The target is a DUF1493 family protein from Flavobacteriales.

Target sequence: MEKIGAKYSEVKNAILEVKILTANCCGIKYSKINLNKSFYQDFKVYELDWDSFLEEYEKKFNSNLYGLKYGRFFPEVEDQIINLKATPRIIFYKLLSLFDKKYKLELQKLNSRFKKDLGKLTVGDIVLSVLAKKFVERKNVKLVLTK

Starting binder sequence: SALAEAFRENKDAGIQLFERALRRKRESDDDDEEANEEVERIGTALIEVFPDDLEVHAKYLESLGFPVADPNPSQ

Modelled complex:
Amino acid sequence: MEKIGAKYSEVKNAILEVKILTANCCGIKYSKINLNKSFYQDFKVYELDWDSFLEEYEKKFNSNLYGLKYGRFFPEVEDQIINLKATPRIIFYKLLSLFDKKYKLELQKLNSRFKKDLGKLTVGDIVLSVLAKKFVERKNVKLVLTK
Amino acid sequence: SALAEAFRENKDAGIQLFERALRRKRESDDDDEEANEEVERIGTALIEVFPDDLEVHAKYLESLGFPVADPNPSQ
């Protein structure tokens, strides 16, 4: 468990700055941004929108999110192409599976290739990453408050 | 504020009120603005009255979802 030392005032400022950055870069109303909201699952931020956020993040905090692996939290281009091509077949096999169990097996095969369990990257993770000066997740660190 | 004046005379009561608000928020819908605002109002009042209290800081940040190390780790 990694520990991050910070003053309360530094944590509060980081929260404010990340929420402002998120509101401006992602077009989200500031009042709708809480620390448990995820960039992809809740705000639908990915690809170019995420690249824009990272660019502004690096300028604002003079650091980067070293260690953040895009494919853990966001759909990659190959996954999106597979999902688009598979969607009509999934709908078709769902309809057919009402009549024949053979098509349930085919649906399971398509779903296993199509479905991807993405992690949640939250606003709170980004706040802690500002304090750590690298990418961290809240589940892997603890704040140590100092005076 | 009226909350700040009340908390100045009884810190433990203020912390208990904050913990009750947190329980209500956990039992409510994530988008329950009243529950969220109540937690924020009480939390900020505690910070206002006890600006240098690491226990108050830790409890408030924990309410926001941050894992905070115990400021007094030994018993």
């Amino acid at each position: 468990m990694e520990k991050i030392g910070a003053k309360y005032s530094e944590v509060k400022n980081a929260i404010l700055e990340v929420k402002i950055l998120t509101a401006n870069c992602c077009g989200i109303k500031y009042s709708k941004i809480n620390l448990n909201k995820s960039f992809y699952q809740d705000f639908k931020v990915y690809e170019l929108d995420w690249d824009s956020f990272l660019e502004e993040y690096e300028k604002k905090f003079n650091s980067n999110l070293y260690g953040l692996k895009y494919g853990r939290f966001f759909p990659e281009v190959e996954d999106q192409i597979i999902n688009l091509k598979a969607t009509p077949r999934i709908i078709f096999y769902k309809l057919l599976s009402l009549f024949d169990k053979k098509y349930k097996l085919e649906l399971q095969k398509l779903n296993s290739r199509f479905k991807k369990d993405l992690g949640k990257l939250t606003v709170g993770d980004i706040v802690l990453s500002v304090l750590a000066k690298k990418f961290v997740e809240r589940k892997n660190v603890k704040l140590v408050l100092t005076k | 504020s009226a909350l700040a004046e009340a908390f100045r005379e009884n810190k433990d009561a203020g912390i208990q009120l904050f913990e009750r608000a947190l329980r209500r928020k956990r039992e409510s819908d994530d988008d329950d603005e009243e529950a969220n605002e109540e937690v924020e109002r009480i939390g900020t009042a505690l910070i206002e009255v006890f600006p240098d209290d690491l226990e108050v800081h830790a409890k408030y940040l924990e309410s926001l979802g941050f894992p905070v190390a115990d400021p007094n780790p030994s018993q």

Every structure and binding outcome described here is a computed prediction, not a measurement.

Is predicted binding lower or higher after changing the binder's leucine 61 to histidine? Much lower. Leu61, in the fourth helix, rests against the target's Tyr8, Val11 and Leu145, whereas the mutant has no reliable bound structure. A polar ring probably suits this greasy patch poorly. The starting design remains the running best.

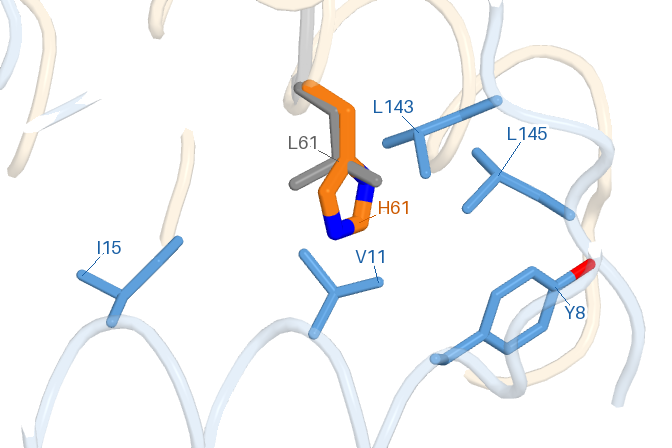
Leucine 61 to histidine near the target's Tyr8, Val11 and Leu145, with the old side chain gray, the new one orange and target residues blue. Dashes in these pictures mark polar contacts in a single prediction; some don't hold up in repeat predictions, and the text doesn't count them.

Is valine 68 to tryptophan bad news for predicted binding? Yes, it suffers badly. Val68, in the loop after the fourth helix, lies against the target's strand residues Leu143 and Leu145. With tryptophan, the binder cannot be placed with confidence, which suggests too little room for so large a ring.

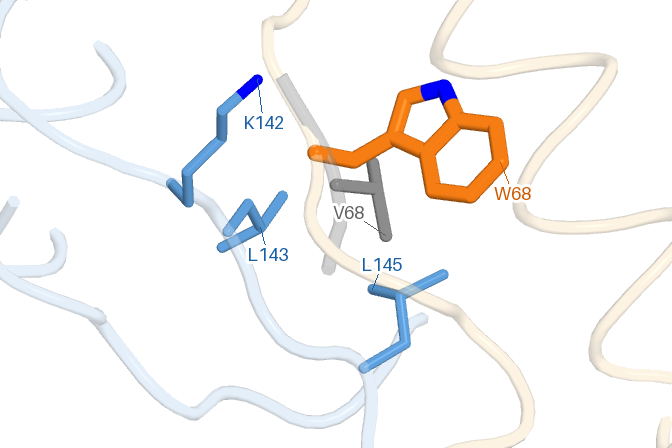
Valine 68 to tryptophan beside the target's Lys142, Leu143 and Leu145.

Can the leucine 64 to tyrosine mutant out-bind the running best? No, it is predicted to fall short. Leu64, in the fourth helix, only grazes the target's Ile15, Leu35 and Arg138. Tyr64 settles against Leu35, and its backbone hydrogen-bonds to Arg138. These apparent gains leave the decline unexplained.

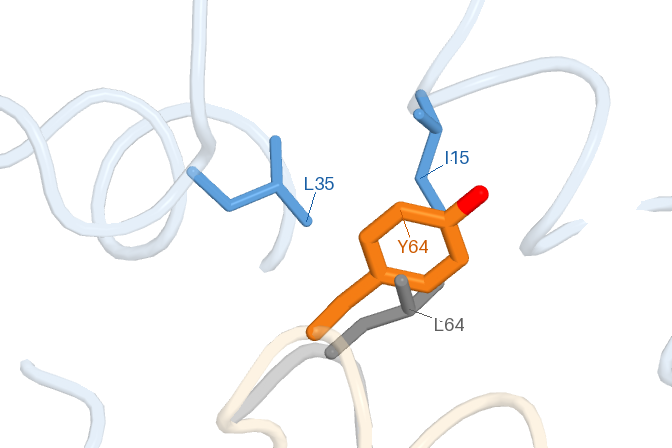
Leucine 64 to tyrosine near the target's Ile15 and Leu35.

If only improvements are worth keeping, does tyrosine 60 to tryptophan with phenylalanine 66 to valine qualify? It doesn't; predicted binding is about flat. In the fourth helix, either ring at position 60 meets the target's Tyr8. The binder's loop residue Phe66 fills a largely hydrophobic pocket formed by Ile15, Leu35, Gly124, Val127, Leu128, Arg138 and Leu143, of which valine reaches only Leu143. The binder's Pro67 picks up Leu128, while some packing elsewhere disappears. The replacements may offset each other, but the pair cannot show this.

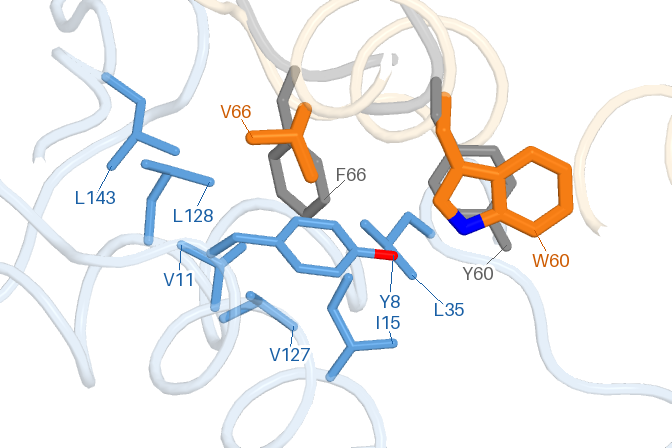
Tyrosine 60 to tryptophan and phenylalanine 66 to valine, with target residues including Tyr8, Leu35 and Leu143.

Is computed binding lower or higher after leucine 61 to tryptophan with phenylalanine 66 to leucine? Lower. Trp61 keeps the target's Val11 and Leu145 and reaches Lys12 and Ile15, but leaves Tyr8, as does the binder's Tyr60. Leu66 holds most of the pocket, giving up Gly124 and Arg138. The bulky tryptophan may disturb the helix's seating, though neither replacement is isolated.

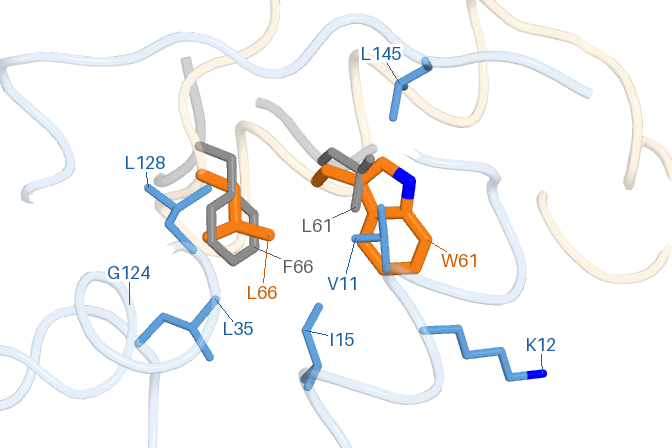
Leucine 61 to tryptophan and phenylalanine 66 to leucine, with target residues including Val11, Lys12, Ile15 and Leu35.

Is phenylalanine 66 to arginine bad news? Yes, predicted binding drops steeply. Phenylalanine nestles in the target's pocket, while the arginine mutant yields no dependable complex. Burying a positive charge among hydrophobic side chains, close to the target's Arg138, is probably costly.

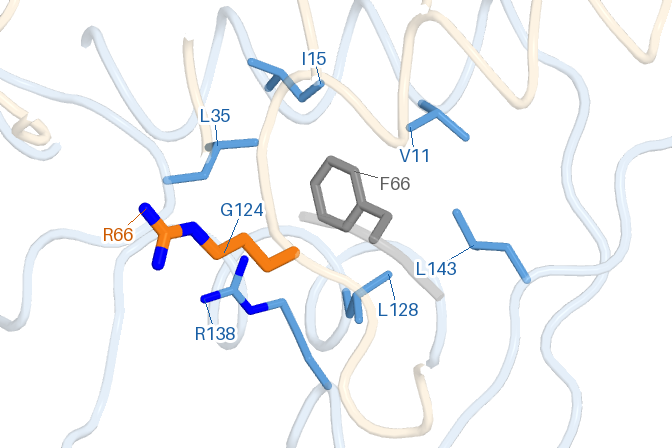
Phenylalanine 66 to arginine, laid onto the earlier design's pose, among target residues including Leu35, Leu128 and Arg138.

Can alanine 58 to serine with leucine 64 to glutamate beat the running best? No, the prediction falls far short. Position 58, in the fourth helix, just brushes the target's Leu145 either way. Glu64 skims Leu35, Asn36 and Arg138 without forming a salt bridge, and the binder's Phe66 loses Arg138. An unpaired charge at the pocket's rim is a plausible cause, though serine may contribute.

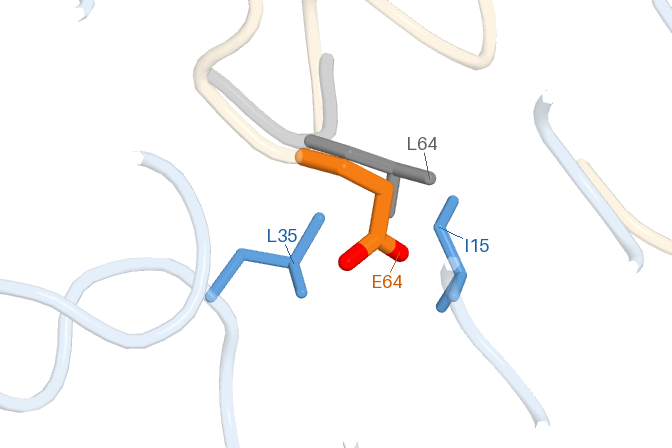
Leucine 64 to glutamate near the target's Ile15 and Leu35.

Does histidine 57 to leucine qualify as an improvement? It doesn't; expected binding stays about level. Both side chains lean from the fourth helix onto the target's Tyr8, although the binder's Phe66 loses its packing against Arg138. The histidine ring seems dispensable, and a greasier residue brings no evident benefit.

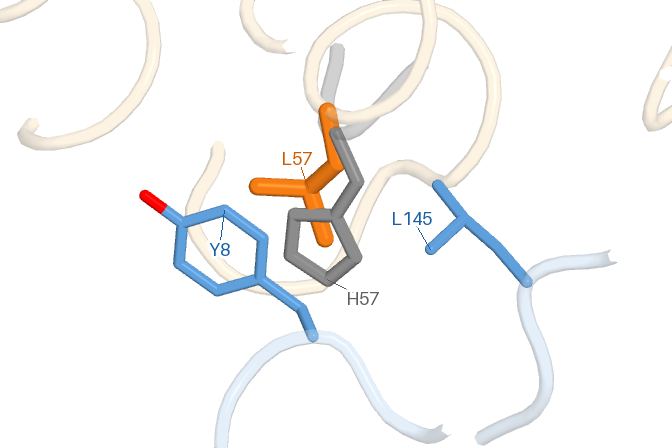
Histidine 57 to leucine beside the target's Tyr8 and Leu145.

Is predicted binding lower or higher after isoleucine 47 to methionine with leucine 54 to alanine? Lower. Met47, in the third helix, retains isoleucine's contact with the target's Tyr8. Leu54, in the fourth, covers the target's Leu145 and Lys147, which alanine no longer holds, and the binder's Val68 slips off Leu143. Lost hydrophobic packing could explain the decline, but the two replacements are not separated.

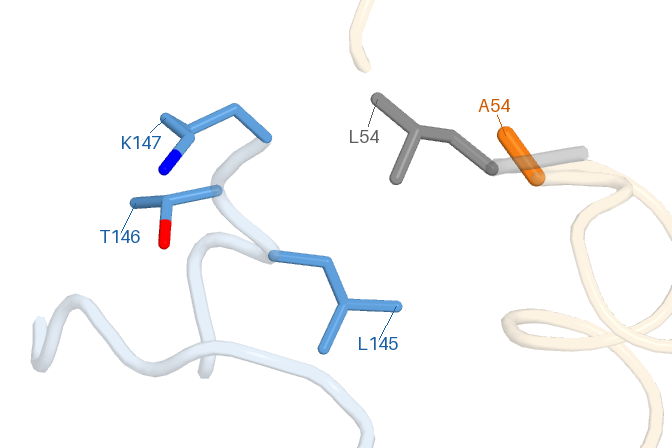
Leucine 54 to alanine beside the target's Leu145, Thr146 and Lys147.

Is leucine 54 to methionine with leucine 64 to phenylalanine bad news? Yes, computed binding suffers heavily. Met54 only brushes the target's Leu145, Thr146 and Lys147, where leucine sat firmly. Phe64 rests on Leu35, and the binder's Pro67 loses Lys142. Looser packing at 54 and a poorly fitting ring at 64 could each play a part.

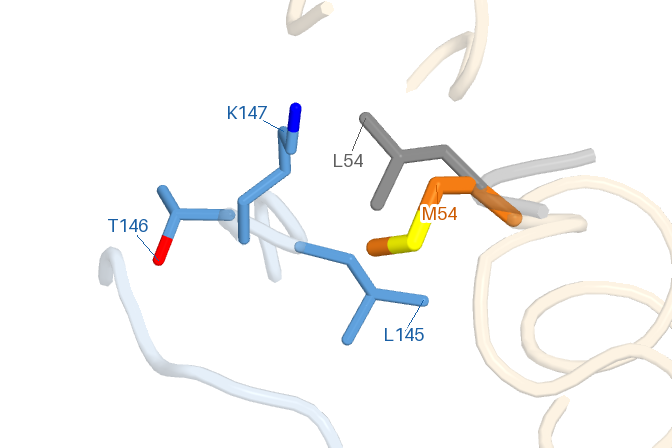
Leucine 54 to methionine beside the target's Leu145, Thr146 and Lys147.

Can the proline 67 to asparagine mutant out-bind the running best? Yes, it is predicted to. Pro67, in the binder's loop, lies against the target's Arg138 and Lys142 and shares a backbone hydrogen bond with Leu143. Asparagine keeps that bond and adds one from its side chain to the backbone of Arg138, which proline cannot offer. The binder's Leu64 backbone also bonds to Arg138, and its Ala69 settles onto Lys142 and Val144. These gains appear to outweigh some lost packing by the binder's Leu54 and Phe66. This mutant becomes the running best.

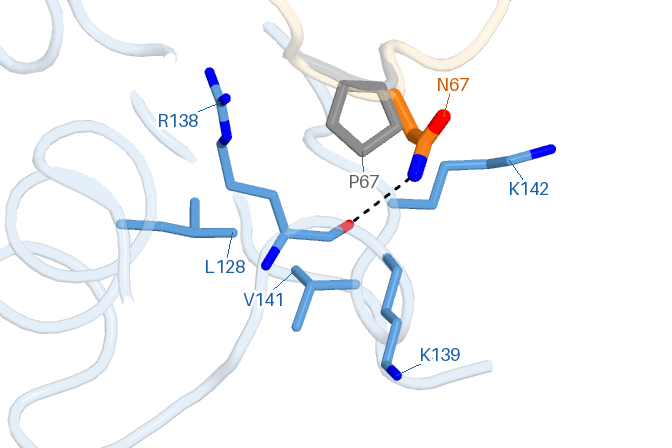
Proline 67 to asparagine near the target's Arg138, Val141 and Lys142.

Does aspartate 30 to leucine with alanine 69 to glutamate earn a place as an improvement? It doesn't; predicted binding is essentially unchanged. In the loop before the third helix, Asp30 has no stable partner, and leucine merely grazes the target's Asn36. In the final loop, Glu69 keeps alanine's contacts with Lys142, Val144 and the Leu143 backbone and adds a salt bridge to the target's Lys3. Either that bridge adds little or the leucine cancels it. Neither replacement is kept.

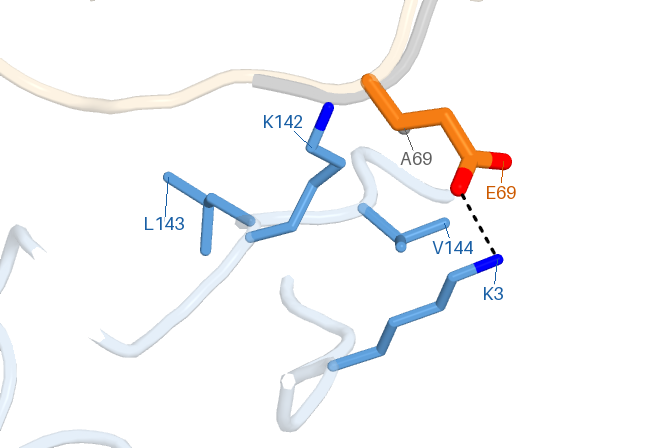
Alanine 69 to glutamate with the target's Lys3, Lys142, Leu143 and Val144.

Is modelled binding lower or higher after histidine 57 to glutamine with alanine 69 to glutamate? Much higher. Gln57 stays against the target's Tyr8. Glu69 again pairs with Lys3 and holds Val144 and the Leu143 backbone, though not Lys142. The binder's Leu54 regains Leu145, and its Val68 regains Leu143. Charge pairing and better seating along the strand may both help, but the same glutamate was just part of a tie, so neither replacement can take sole credit. Both join Asn67 in the running best.

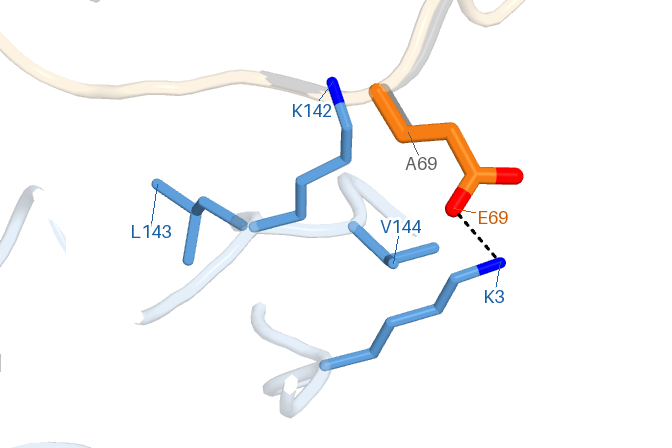
Alanine 69 to glutamate beside the target's Lys3 and Lys142 to Val144.

Is leucine 64 to methionine bad news? Yes, predicted binding falls sharply. In the running best, Leu64 rests on the target's Leu35 and bonds through its backbone to Arg138. Methionine does both and also reaches Ile15. However, the binder's Gly65 loses its backbone bond to Arg138, and salt bridges break between the binder's Asp31 and the target's Lys37, and between the binder's Glu33 and the target's Lys32. Leucine's shape may help keep these neighboring regions aligned.

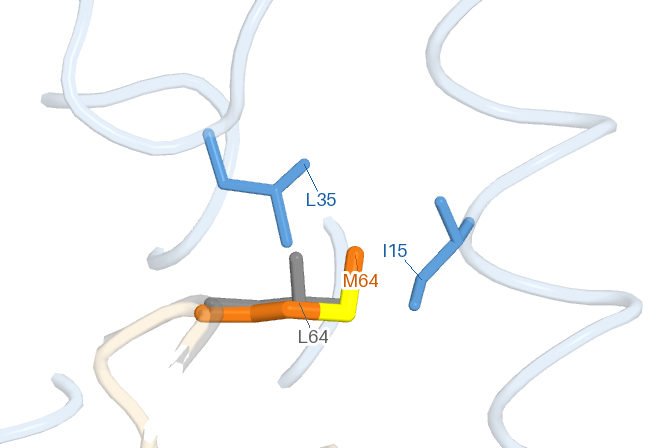
Leucine 64 to methionine beside the target's Ile15 and Leu35.

Can alanine 58 to proline with leucine 64 to alanine beat the running best? No, it is expected to fall far short. Pro58 presses on the target's Leu145, but the binder's Leu54 loses Leu145 and Lys147. Ala64 keeps the backbone bond to Arg138 and gives up Leu35. Proline tends to distort helices and alanine probably leaves a gap, so either could be responsible.

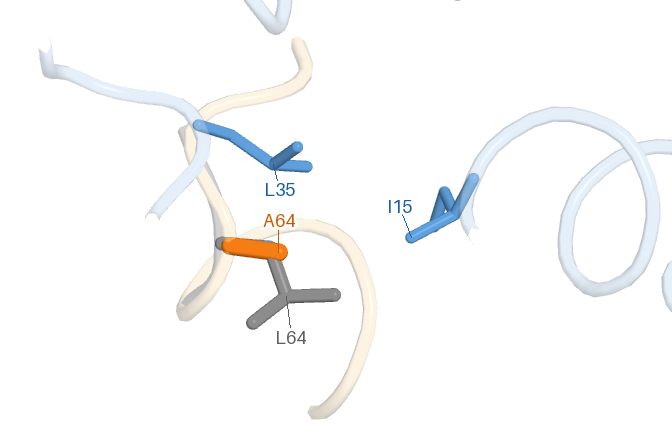
Leucine 64 to alanine near the target's Ile15 and Leu35.

Does phenylalanine 66 to methionine qualify as an improvement? It doesn't; predicted binding goes down steeply. Methionine keeps the target's Leu35 and Leu128 but lets go of Ile15, Val127 and Arg138. The binder's Asn67 gains a bond to the Val141 backbone, yet its Leu64 leaves Leu35 and the Asp31 and Glu33 salt bridges vanish. A flexible, unbranched chain may anchor the loop poorly despite being hydrophobic.

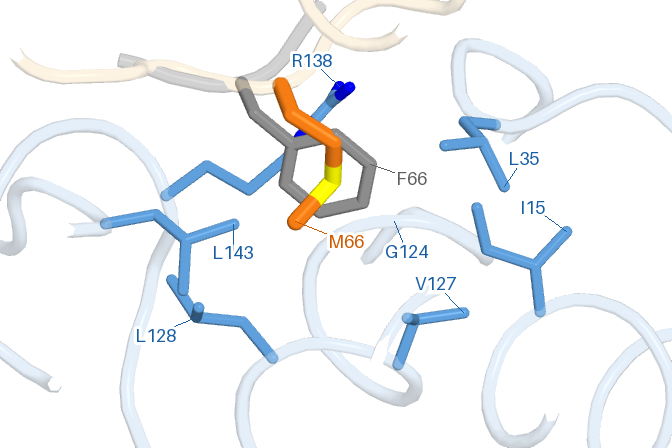
Phenylalanine 66 to methionine among target residues including Ile15, Leu35, Val127 and Leu128.

Is computed binding lower or higher after aspartate 31 to proline? Much lower. Proline removes this loop residue's salt bridge to the target's Lys37 and finds no lasting contact of its own. The binder's Glu33 also parts from Lys32. Both the missing charge and a stiffened loop may matter.

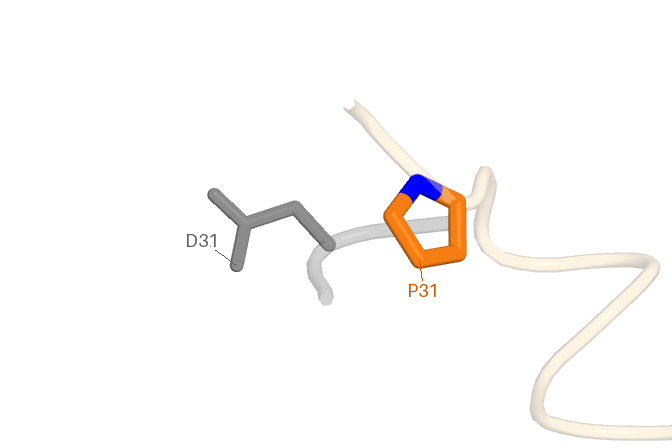
Aspartate 31 to proline, with the old binder laid onto the new pose and no target residue close enough to draw.

Is aspartate 30 to glutamate with phenylalanine 66 to leucine bad news? No, the prediction is roughly neutral. In the running best, Asp30 hydrogen-bonds to the target's Asn36 and, through its backbone, to Asn34; glutamate only skims these residues and Lys37. Leu66 keeps Leu35 and Leu128 and trades Ile15, Val127 and Arg138 for Leu143. The contacts do not readily explain the tie, though branched leucine may seat better than methionine. Neither replacement is kept.

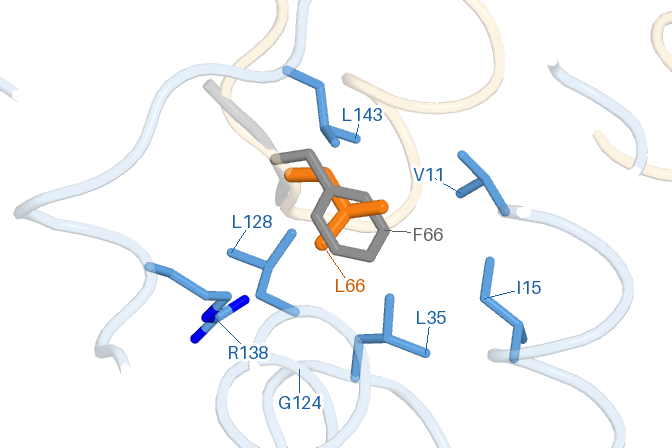
Phenylalanine 66 to leucine among target residues including Leu35, Leu128 and Leu143.

The best design overall carries histidine 57 to glutamine, proline 67 to asparagine and alanine 69 to glutamate. It is predicted to bind far better than the start, with a confidently modelled interface.

Final binder sequence: SALAEAFRENKDAGIQLFERALRRKRESDDDDEEANEEVERIGTALIEVFPDDLEVQAKYLESLGFNVEDPNPSQ

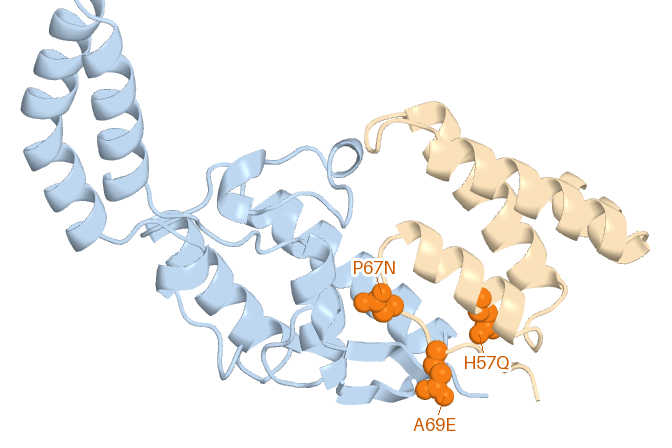
The final complex, with the target pale blue, the binder pale orange and side chains that differ from the start as orange spheres.

For this target, the predictions favor a snug hydrophobic core with polar contacts around it. The binder's Leu54, Leu61 and Val68 cover the target's Leu145 and its surroundings, while Ile47, Gln57, Tyr60 and Leu61 gather around Tyr8. Leu64 belongs against the target's Leu35, since every mutant that replaces it does worse. Phe66 suits the adjoining pocket; valine and leucine at best tie there, and only alongside other replacements.

Along the target's strand, the predictions favor backbone pairing with Leu143 and an asparagine at binder position 67 that bonds to the Arg138 backbone. Glu69, facing the target's Lys3, is favored in company with Gln57. The binder's acidic Asp31 and Glu33 are worth preserving opposite Lys37 and Lys32. The replacements to avoid are histidine at 61, tryptophan at 68, arginine or methionine at 66, tyrosine or methionine at 64, and proline at 31.